Designing a minibinder for orotate phosphoribosyltransferase

The target is orotate phosphoribosyltransferase from the Bacteroidota/Chlorobiota group.

Target sequence: MPQSALNSTAYAELLDLGRRLYDRALVRREQELITDPRGQPIGWLLDTRMPMLDGALFREVGSVVASRLRSRGVSQVVGFGFGAFPLVTSVLSAESHPAFLGGFVREQRKPHGRRRLVEGPLDRSRPVVLVDDILNSGRTASRAVALLRNDGFRVDGLMTLFNFTWSGGRARMEAQGLWVDTLLDLNLRDSQPGSSDSY

Starting binder sequence: METLEEAFDRMLEELRAALARGEDVDEEIDEGYEFIQRAIYALAWEASERGEPFDPSVDLPVSPELQARLEAVQRALDELEARAR

Predicted complex (target, then binder):
């Protein structure tokens, strides 16, 4: 009852932050030429570095995300991929008791196969949450979950700034037992509810 | 310069070739999802040029022809993932 009202206010503030991050992240064509993976110009990208390297937004994101993670009983964040780096560090910078611990999952290709690295002062006796800037298909996050679990970590959830809903990544991560929390869902007309890739 | 529709058609050809190959397709699956993400950026920018600010919490309208292409790419990705595991 009072908790429901507080959740609604917190949700509205999260949505507002997500929209401000999005407005700063959308790179317009006249500012930068961006190509698809084959070198064809298709315009632009959602560049989360633009808002996250603004110190005021960096601190605000870190405070908001840290608060939400603490309410879920988690104080360890693990990034995967390059875009996660500012998000991990923003959370670590927030005032928190207990203080957050951070880490990164790296996957290296070597002539003799792949080498998995989980870096950071993480405590395996406590749960971790994955963080990244954008959730798309969830395939990269799934690989990070597998690496962390093989290294003895309990992975409780995934926290991202944005979620591209059409790629079905939320459902993929939830099917693996993770909760998923995002600041802003990015929609394109969903064609089929419940498909692995609703897009 | 390639149109968005032509880019979708080319992506579909590549996904269908990966289906025919039947193995070592993870990279093509990842590329297909990244392609859809970038196509949405293109649509958002085009809407902005028409003076229609993109609100990411509201569905972005697409033409029936583009919607069919989006659905075709999604189906190819679903089939690739089902076949891979």
């Amino acid at each position: 009852m009072p908790q429901s009202a507080l959740n609604s206010t917190a949700y509205a503030e999260l949505l507002d932050l997500g929209r401000r991050l999005y407005d700063r992240a959308l790179v317009r064509r006249e500012q930068e030429l961006i190509t698809d993976p084959r070198g064809q110009p298709i315009g632009w990208l959602l560049d989360t570095r633009m808002p996250m390297l603004d110190g005021a937004l960096f601190r605000e994101v870190g405070s908001v995300v840290a608060s939400r993670l603490r309410s879920r009983g988690v104080s360890q964040v693990v990034g995967f991929g390059f875009g996660a780096f500012p998000l991990v560090t923003s959370v670590l910078s927030a005032e928190s008791h207990p203080a957050f611990l951070g880490g990164f999952v790296r996957e290296q290709r070597k002539p003799h196969g792949r080498r998995r690295l989980v870096e950071g002062p993480l405590d395996r006796s406590r749960p971790v949450v994955l963080v990244d800037d954008i959730l798309n298909s969830g395939r990269t996050a799934s690989r990070a979950v597998a690496l962390l679990r093989n290294d003895g970590f309990r992975v409780d959830g995934l926290m991202t700034l944005f979620n591209f809903t059409w790629s079905g990544g939320r459902a993929r991560m939830e099917a693996q037992g993770l909760w998923v929390d995002t600041l802003l869902d990015l929609n394109l007309r969903d064609s089929q509810p419940g498909s692995s890739d609703s897009y | 310069m390639e149109t968005l529709e032509e880019a979708f058609d080319r992506m579909l050809e590549e996904l269908r070739a990966a289906l025919a190959r039947g193995e070592d397709v993870d990279e093509e699956i990842d590329e297909g999802y990244e392609f859809i993400q970038r196509a949405i950026y293109a649509l958002a920018w085009e809407a902005s040029e028409r003076g229609e600010p993109f609100d990411p919490s509201v569905d972005l309208p697409v033409s029936p022809e583009l919607q069919a292409r989006l659905e075709a790419v999604q189906r190819a990705l679903d089939e690739l993932e089902a076949r891979a595991r």

All structures and binding effects here, however plausible, are computed predictions rather than measurements.

1. Should P61R+Q74I be adopted, the target is predicted to be held more weakly than by the reference, the best design so far (here the starting one). Binder P61, in a loop, grazes target R189, and binder Q74, in helix 3, grazes target W166. Neither replacement finds a lasting contact and the binder shifts position, but such light contacts hardly explain the loss.

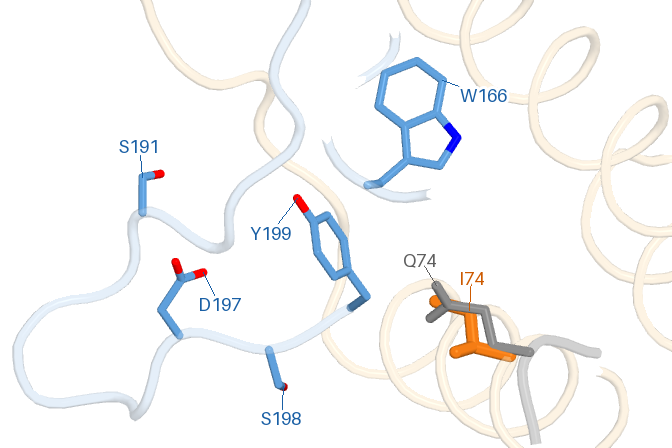
Q74I near target W166 and Y199, with the old side chain gray, the new one orange and target residues blue. Throughout, dashed lines are the polar contacts of just the one model drawn; the discussion ignores those that don't recur across predictions.

2. With the reference as the baseline, D30S+E34N sharply lowers predicted affinity. In helix 2, binder D30 forms salt bridges with target R139 and R143, while E34 only brushes target P37 and N136. The variant cannot be placed reliably on the target, so blaming the lost charge at position 30 is an inference.

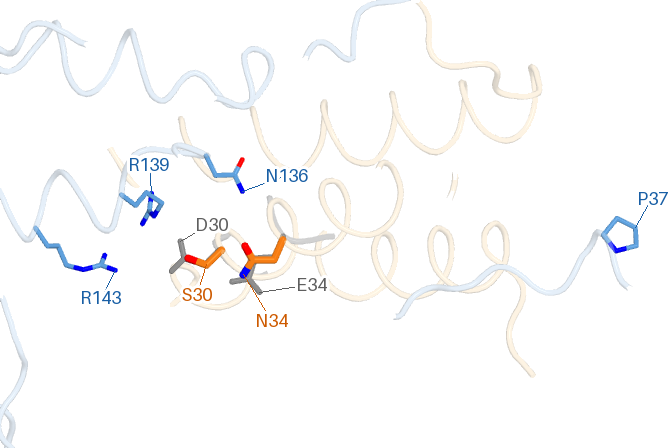
D30S+E34N with target P37, N136, R139 and R143.

3. After D30E+P56H, the computed affinity is far lower, and again no reliable binding arrangement emerges. Glutamate keeps the charge of binder D30 but may be too long for the same salt bridges. Histidine replaces a rigid loop proline that rests against target Y22, L184 and L186. Either mutation could be responsible.

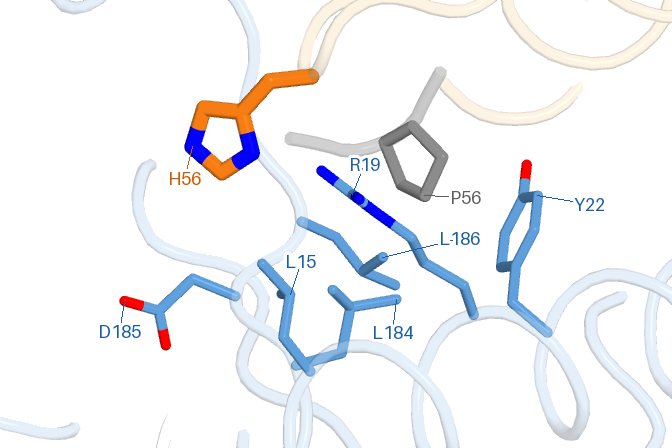
P56H, with the variant overlaid on the earlier design's pose, near target Y22, L184 and L186.

4. Should M11E+D59G be adopted, the target is expected to be held more tightly. In helix 1, binder M11 only skims target R38, whereas E11 lies against it and forms a salt bridge, despite the nearby negative charge of target D36. In the loop, G59 gives up most of the contact D59 makes with target N187 and R189. The new charge pair or glycine's backbone freedom could explain the gain. This variant becomes the reference.

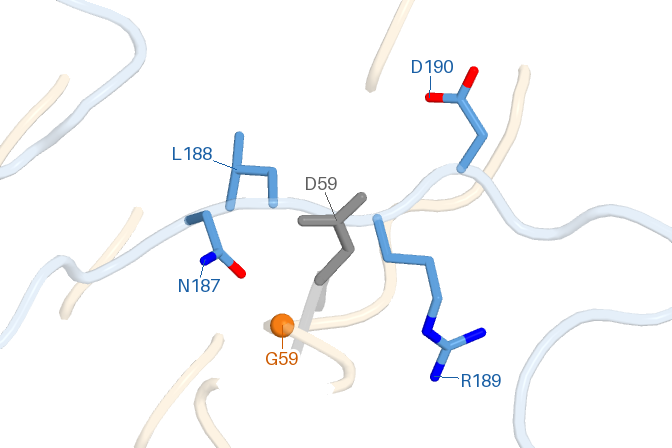
D59G beside target N187, L188, R189 and D190.

5. Relative to the reference, W45R+V73I lowers modelled affinity. Binder W45, in helix 2, lies against target R28 and W44. Arginine gains a salt bridge to target D36 and a hydrogen bond to the backbone of target P41, but leaves R28 and approaches the positive target R38. Position 73 has no lasting contact either way, so losing the aromatic ring seems the likelier cause.

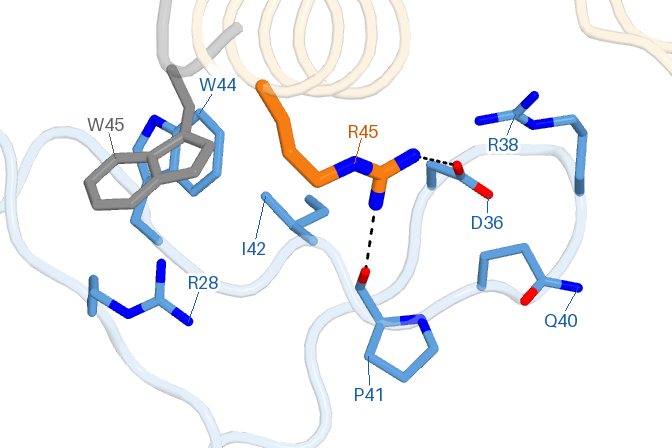
W45R among target R28, D36, R38, P41 and W44.

6. After D26W+Q37V, predicted affinity is lower. Both mutations remove polar interactions from helix 2. Binder W26 still touches target R139, but without the aspartate's salt bridge and backbone hydrogen bond. Binder V37 loses the glutamine's hydrogen bond to target N136 and its contact with F164. The binder also shifts, and its E11 no longer pairs with target R38.

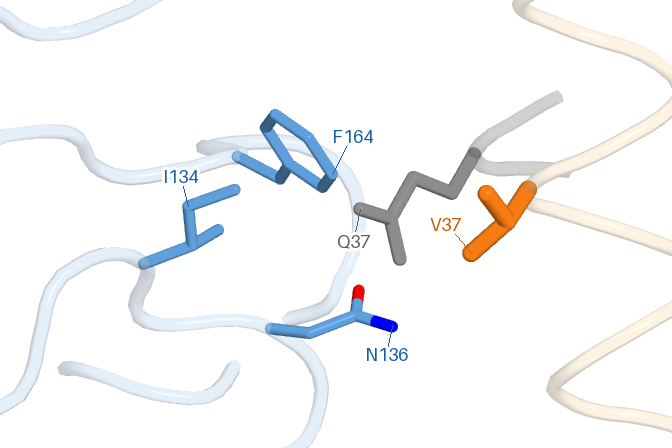
Q37V with target I134, N136 and F164.

7. Should E2F+F54G be adopted, a weaker hold on the target is predicted. Binder E2 hydrogen-bonds to target Q40, a link that phenylalanine does not replace. In the loop, binder F54 nestles against target Y22, L184 and L186, and its backbone hydrogen-bonds to target R19. Glycine loses all of this, and new contacts from binder P56 apparently do not compensate.

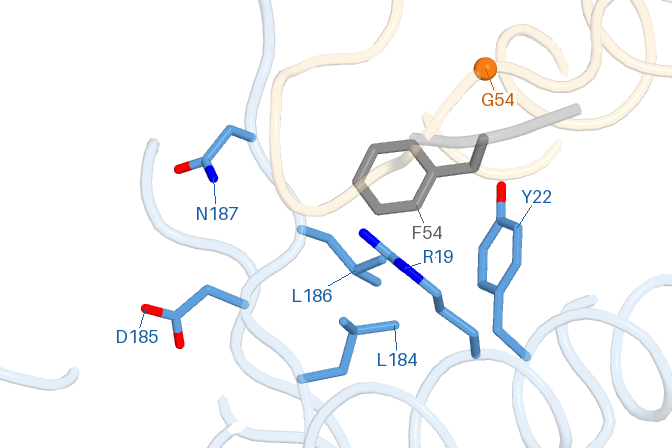
F54G near target R19, Y22, L184 and L186.

8. Against the reference, R38G+W45R lowers computed affinity. The binder's own R38, in helix 2, leans on target I42, which glycine scarcely reaches. Binder R45 again pairs with target D36 while sitting close to target R38, and the binder shifts, losing the E11 salt bridge. A second loss with W45R strengthens the case for tryptophan, though neither variant isolates it.

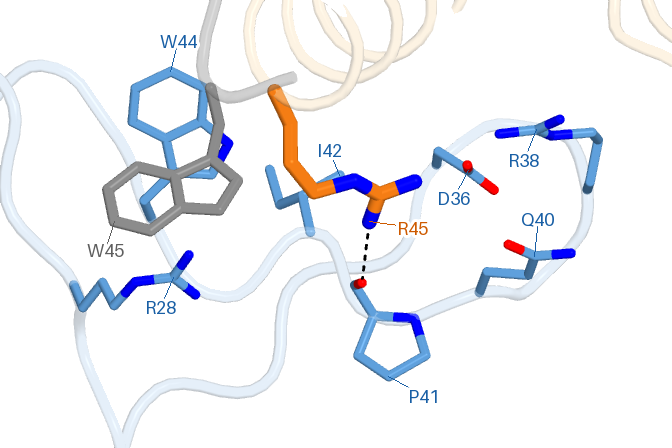
W45R with target R28, D36, R38, I42 and W44.

9. After E14A+Y41E, modelled affinity is higher. In helix 1, binder A14 gives up a salt bridge to target R38. In helix 2, binder E41 keeps the tyrosine's contacts with target L46 and F164 but not W44 and L45. These losses do not explain the gain, although elsewhere binder A44 now meets target Y22 and binder E71 meets target W166. Both mutations are carried forward.

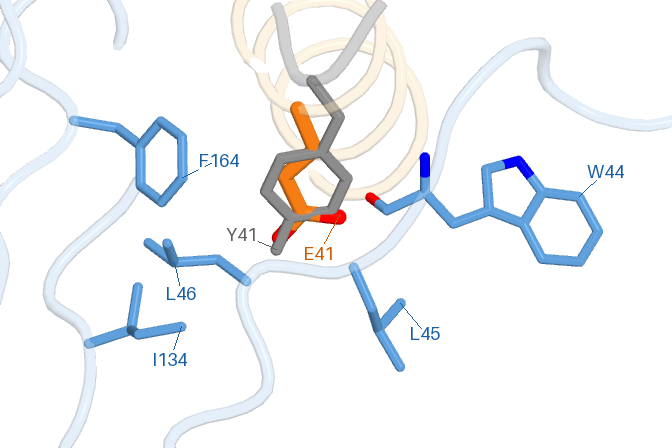
Y41E beside target W44, L45, L46 and F164.

10. Should A44M+G59Q be adopted, the target is expected to be held more weakly. In helix 2, binder M44 keeps the alanine's contact with target Y22 and adds L26, while binder Q59 presses on target L188 and R189. However, binder V58 and P64 lose touch with target R189 and Q192, respectively. A side chain at position 59 may disturb how the loop sits.

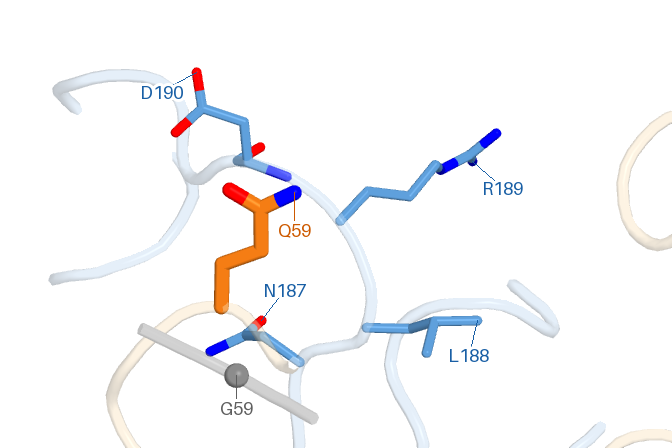
G59Q beside target N187, L188 and R189.

11. With the reference as the baseline, A44M+Q74K raises predicted affinity. Binder M44 now spans target Y22 and L186, a hydrophobic surface suited to methionine. Binder K74 loses the glutamine's hydrogen bond to target W166 but stays against the ring, joined by binder Y33 and L77. This variant becomes the reference. Since A44M appears in both, the contrast with variant 10 points to G59Q hurting, Q74K helping, or both.

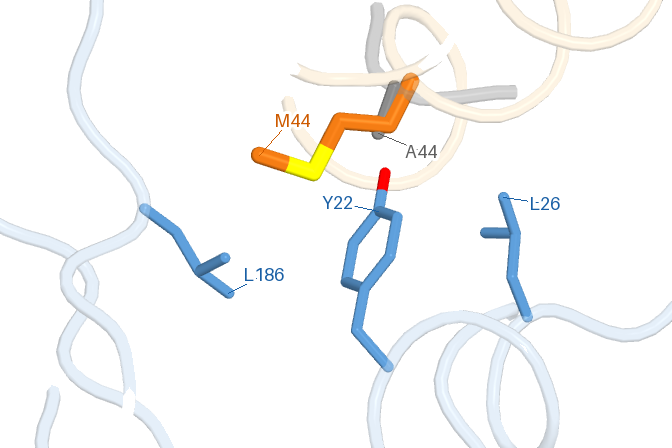
A44M with target Y22, L26 and L186.

12. After Q37Y+G59L, the computed affinity is much lower. Binder Y37 adds target I134 to the existing F164 contact, and binder L59 lies along target N187, R189 and D190. Meanwhile, binder D26 loses its backbone hydrogen bond to target R139, and binder E41 leaves target F164. The bulkier side chains may gain their contacts at the expense of the overall fit.

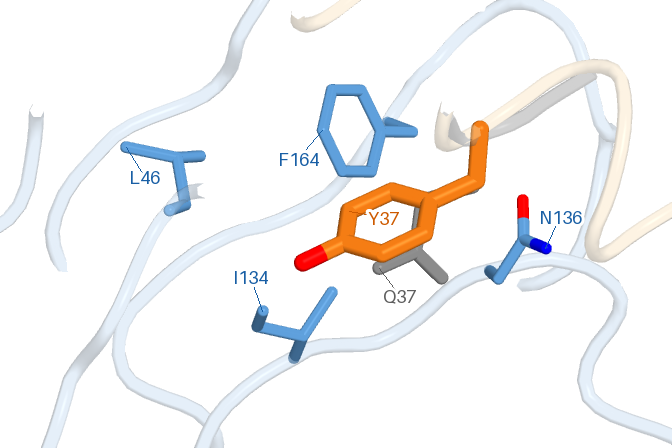
Q37Y among target L46, I134, N136 and F164.

13. Should E41I+P64Y be adopted, the target is predicted to be held about equally tightly. Binder I41 keeps the glutamate's contacts with target L45, L46 and F164 and adds W44, while neither residue at binder position 64 engages the target steadily. Position 41 therefore seems not to need a charge. The reference is unchanged.

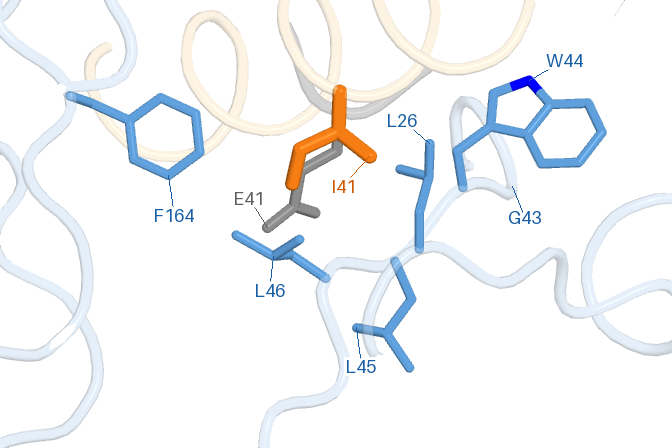
E41I beside target W44, L45, L46 and F164.

14. Compared with the reference, M44A+K74R keeps modelled affinity near baseline. Binder A44 touches target L26 instead of Y22 and L186, and binder R74 stays against target W166 while adding a hydrogen bond to its backbone. Either methionine contributes little or arginine offsets its removal. The reference keeps M44 and K74.

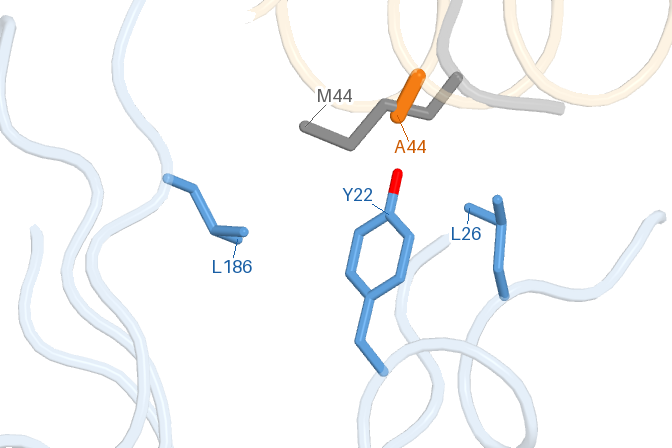
M44A with target Y22, L26 and L186.

15. After W45Q+G59V, predicted affinity is far lower. Binder W45 covers target L26, V27 and R28, whereas glutamine reaches only R28. Binder V59 sits more firmly than glycine against target N187, L188 and R189, but its branched side chain may restrict the loop. Both lost aromatic surface and loop strain would fit the earlier variants.

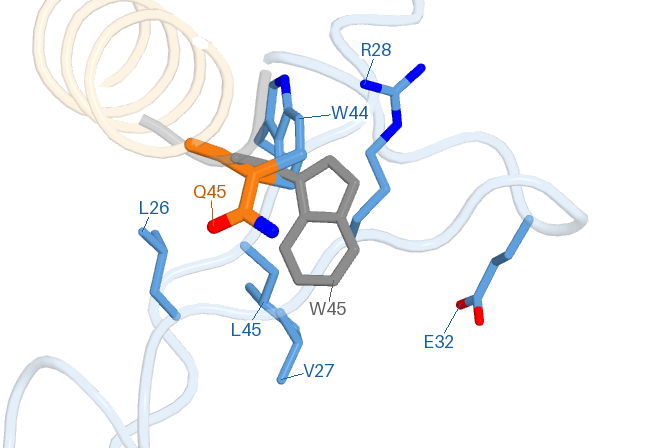
W45Q near target L26, V27 and R28.

16. Should F54I+V62R be adopted, a much weaker hold is expected. Of the phenylalanine's partners, binder I54 retains only target Y22, losing R19, L184, D185 and L186. In the same loop, R62 keeps the valine's contact with target L188, hydrogen-bonds to the backbone of target R189 and forms a salt bridge with target D190. As with F54G, removing the ring is the likelier cause.

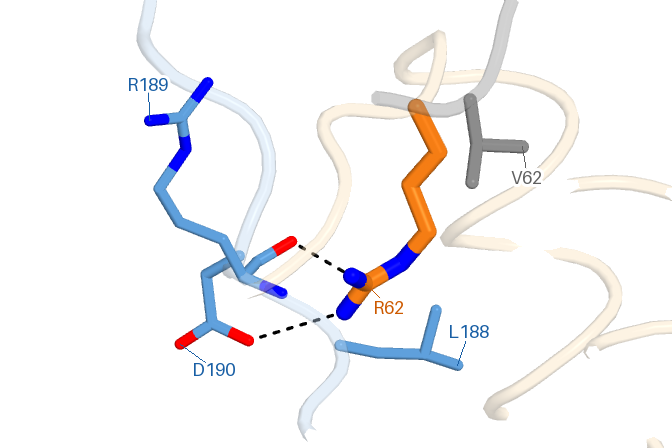
V62R beside target L188, R189 and D190.

The best design overall is variant 11, which carries M11E+E14A+Y41E+A44M+D59G+Q74K. It is predicted to bind far better than the starting design, and its interface is modelled with confidence.

Final binder sequence: METLEEAFDRELEALRAALARGEDVDEEIDEGYEFIQRAIEALMWEASERGEPFDPSVGLPVSPELQARLEAVKRALDELEARAR

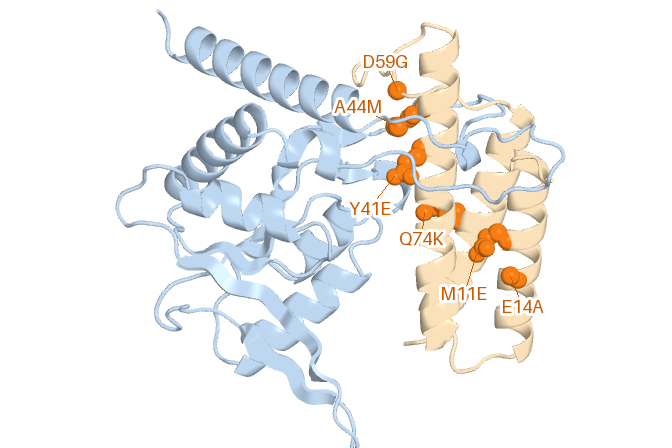
The final complex, with the target pale blue, the binder pale orange and side chains that differ from the start as orange spheres.

The predictions favor acidic residues facing the target's arginine cluster: binder D26, D30 and E81 all pair with target R139, with D30 also reaching R143 and E81 reaching R172. Target W166 is best surrounded by aromatic and aliphatic surface, supplied by binder Y33, I36, L70 and L77, along with a long side chain such as lysine or arginine at position 74.

They also favor large aromatic rings at two sites: binder W45 against target L26, V27 and R28, and binder F54 against target Y22, L184 and L186. Around target F164, medium-sized binder residues fit: Q37, I40, and glutamate or isoleucine at 41. Position 44 appears to accept methionine or alanine. The binder's loop fares best with P56 and G59, beside the backbone hydrogen bonds from L60 to target N187 and R189.

The changes to avoid are altering binder D26 or D30, removing the rings at 45 or 54, placing valine or tyrosine at 37, and adding a side chain at 59. Because the mutations come in pairs, these preferences remain inferences. Extra contacts alone are a poor guide, since several variants gain them and still lose predicted affinity.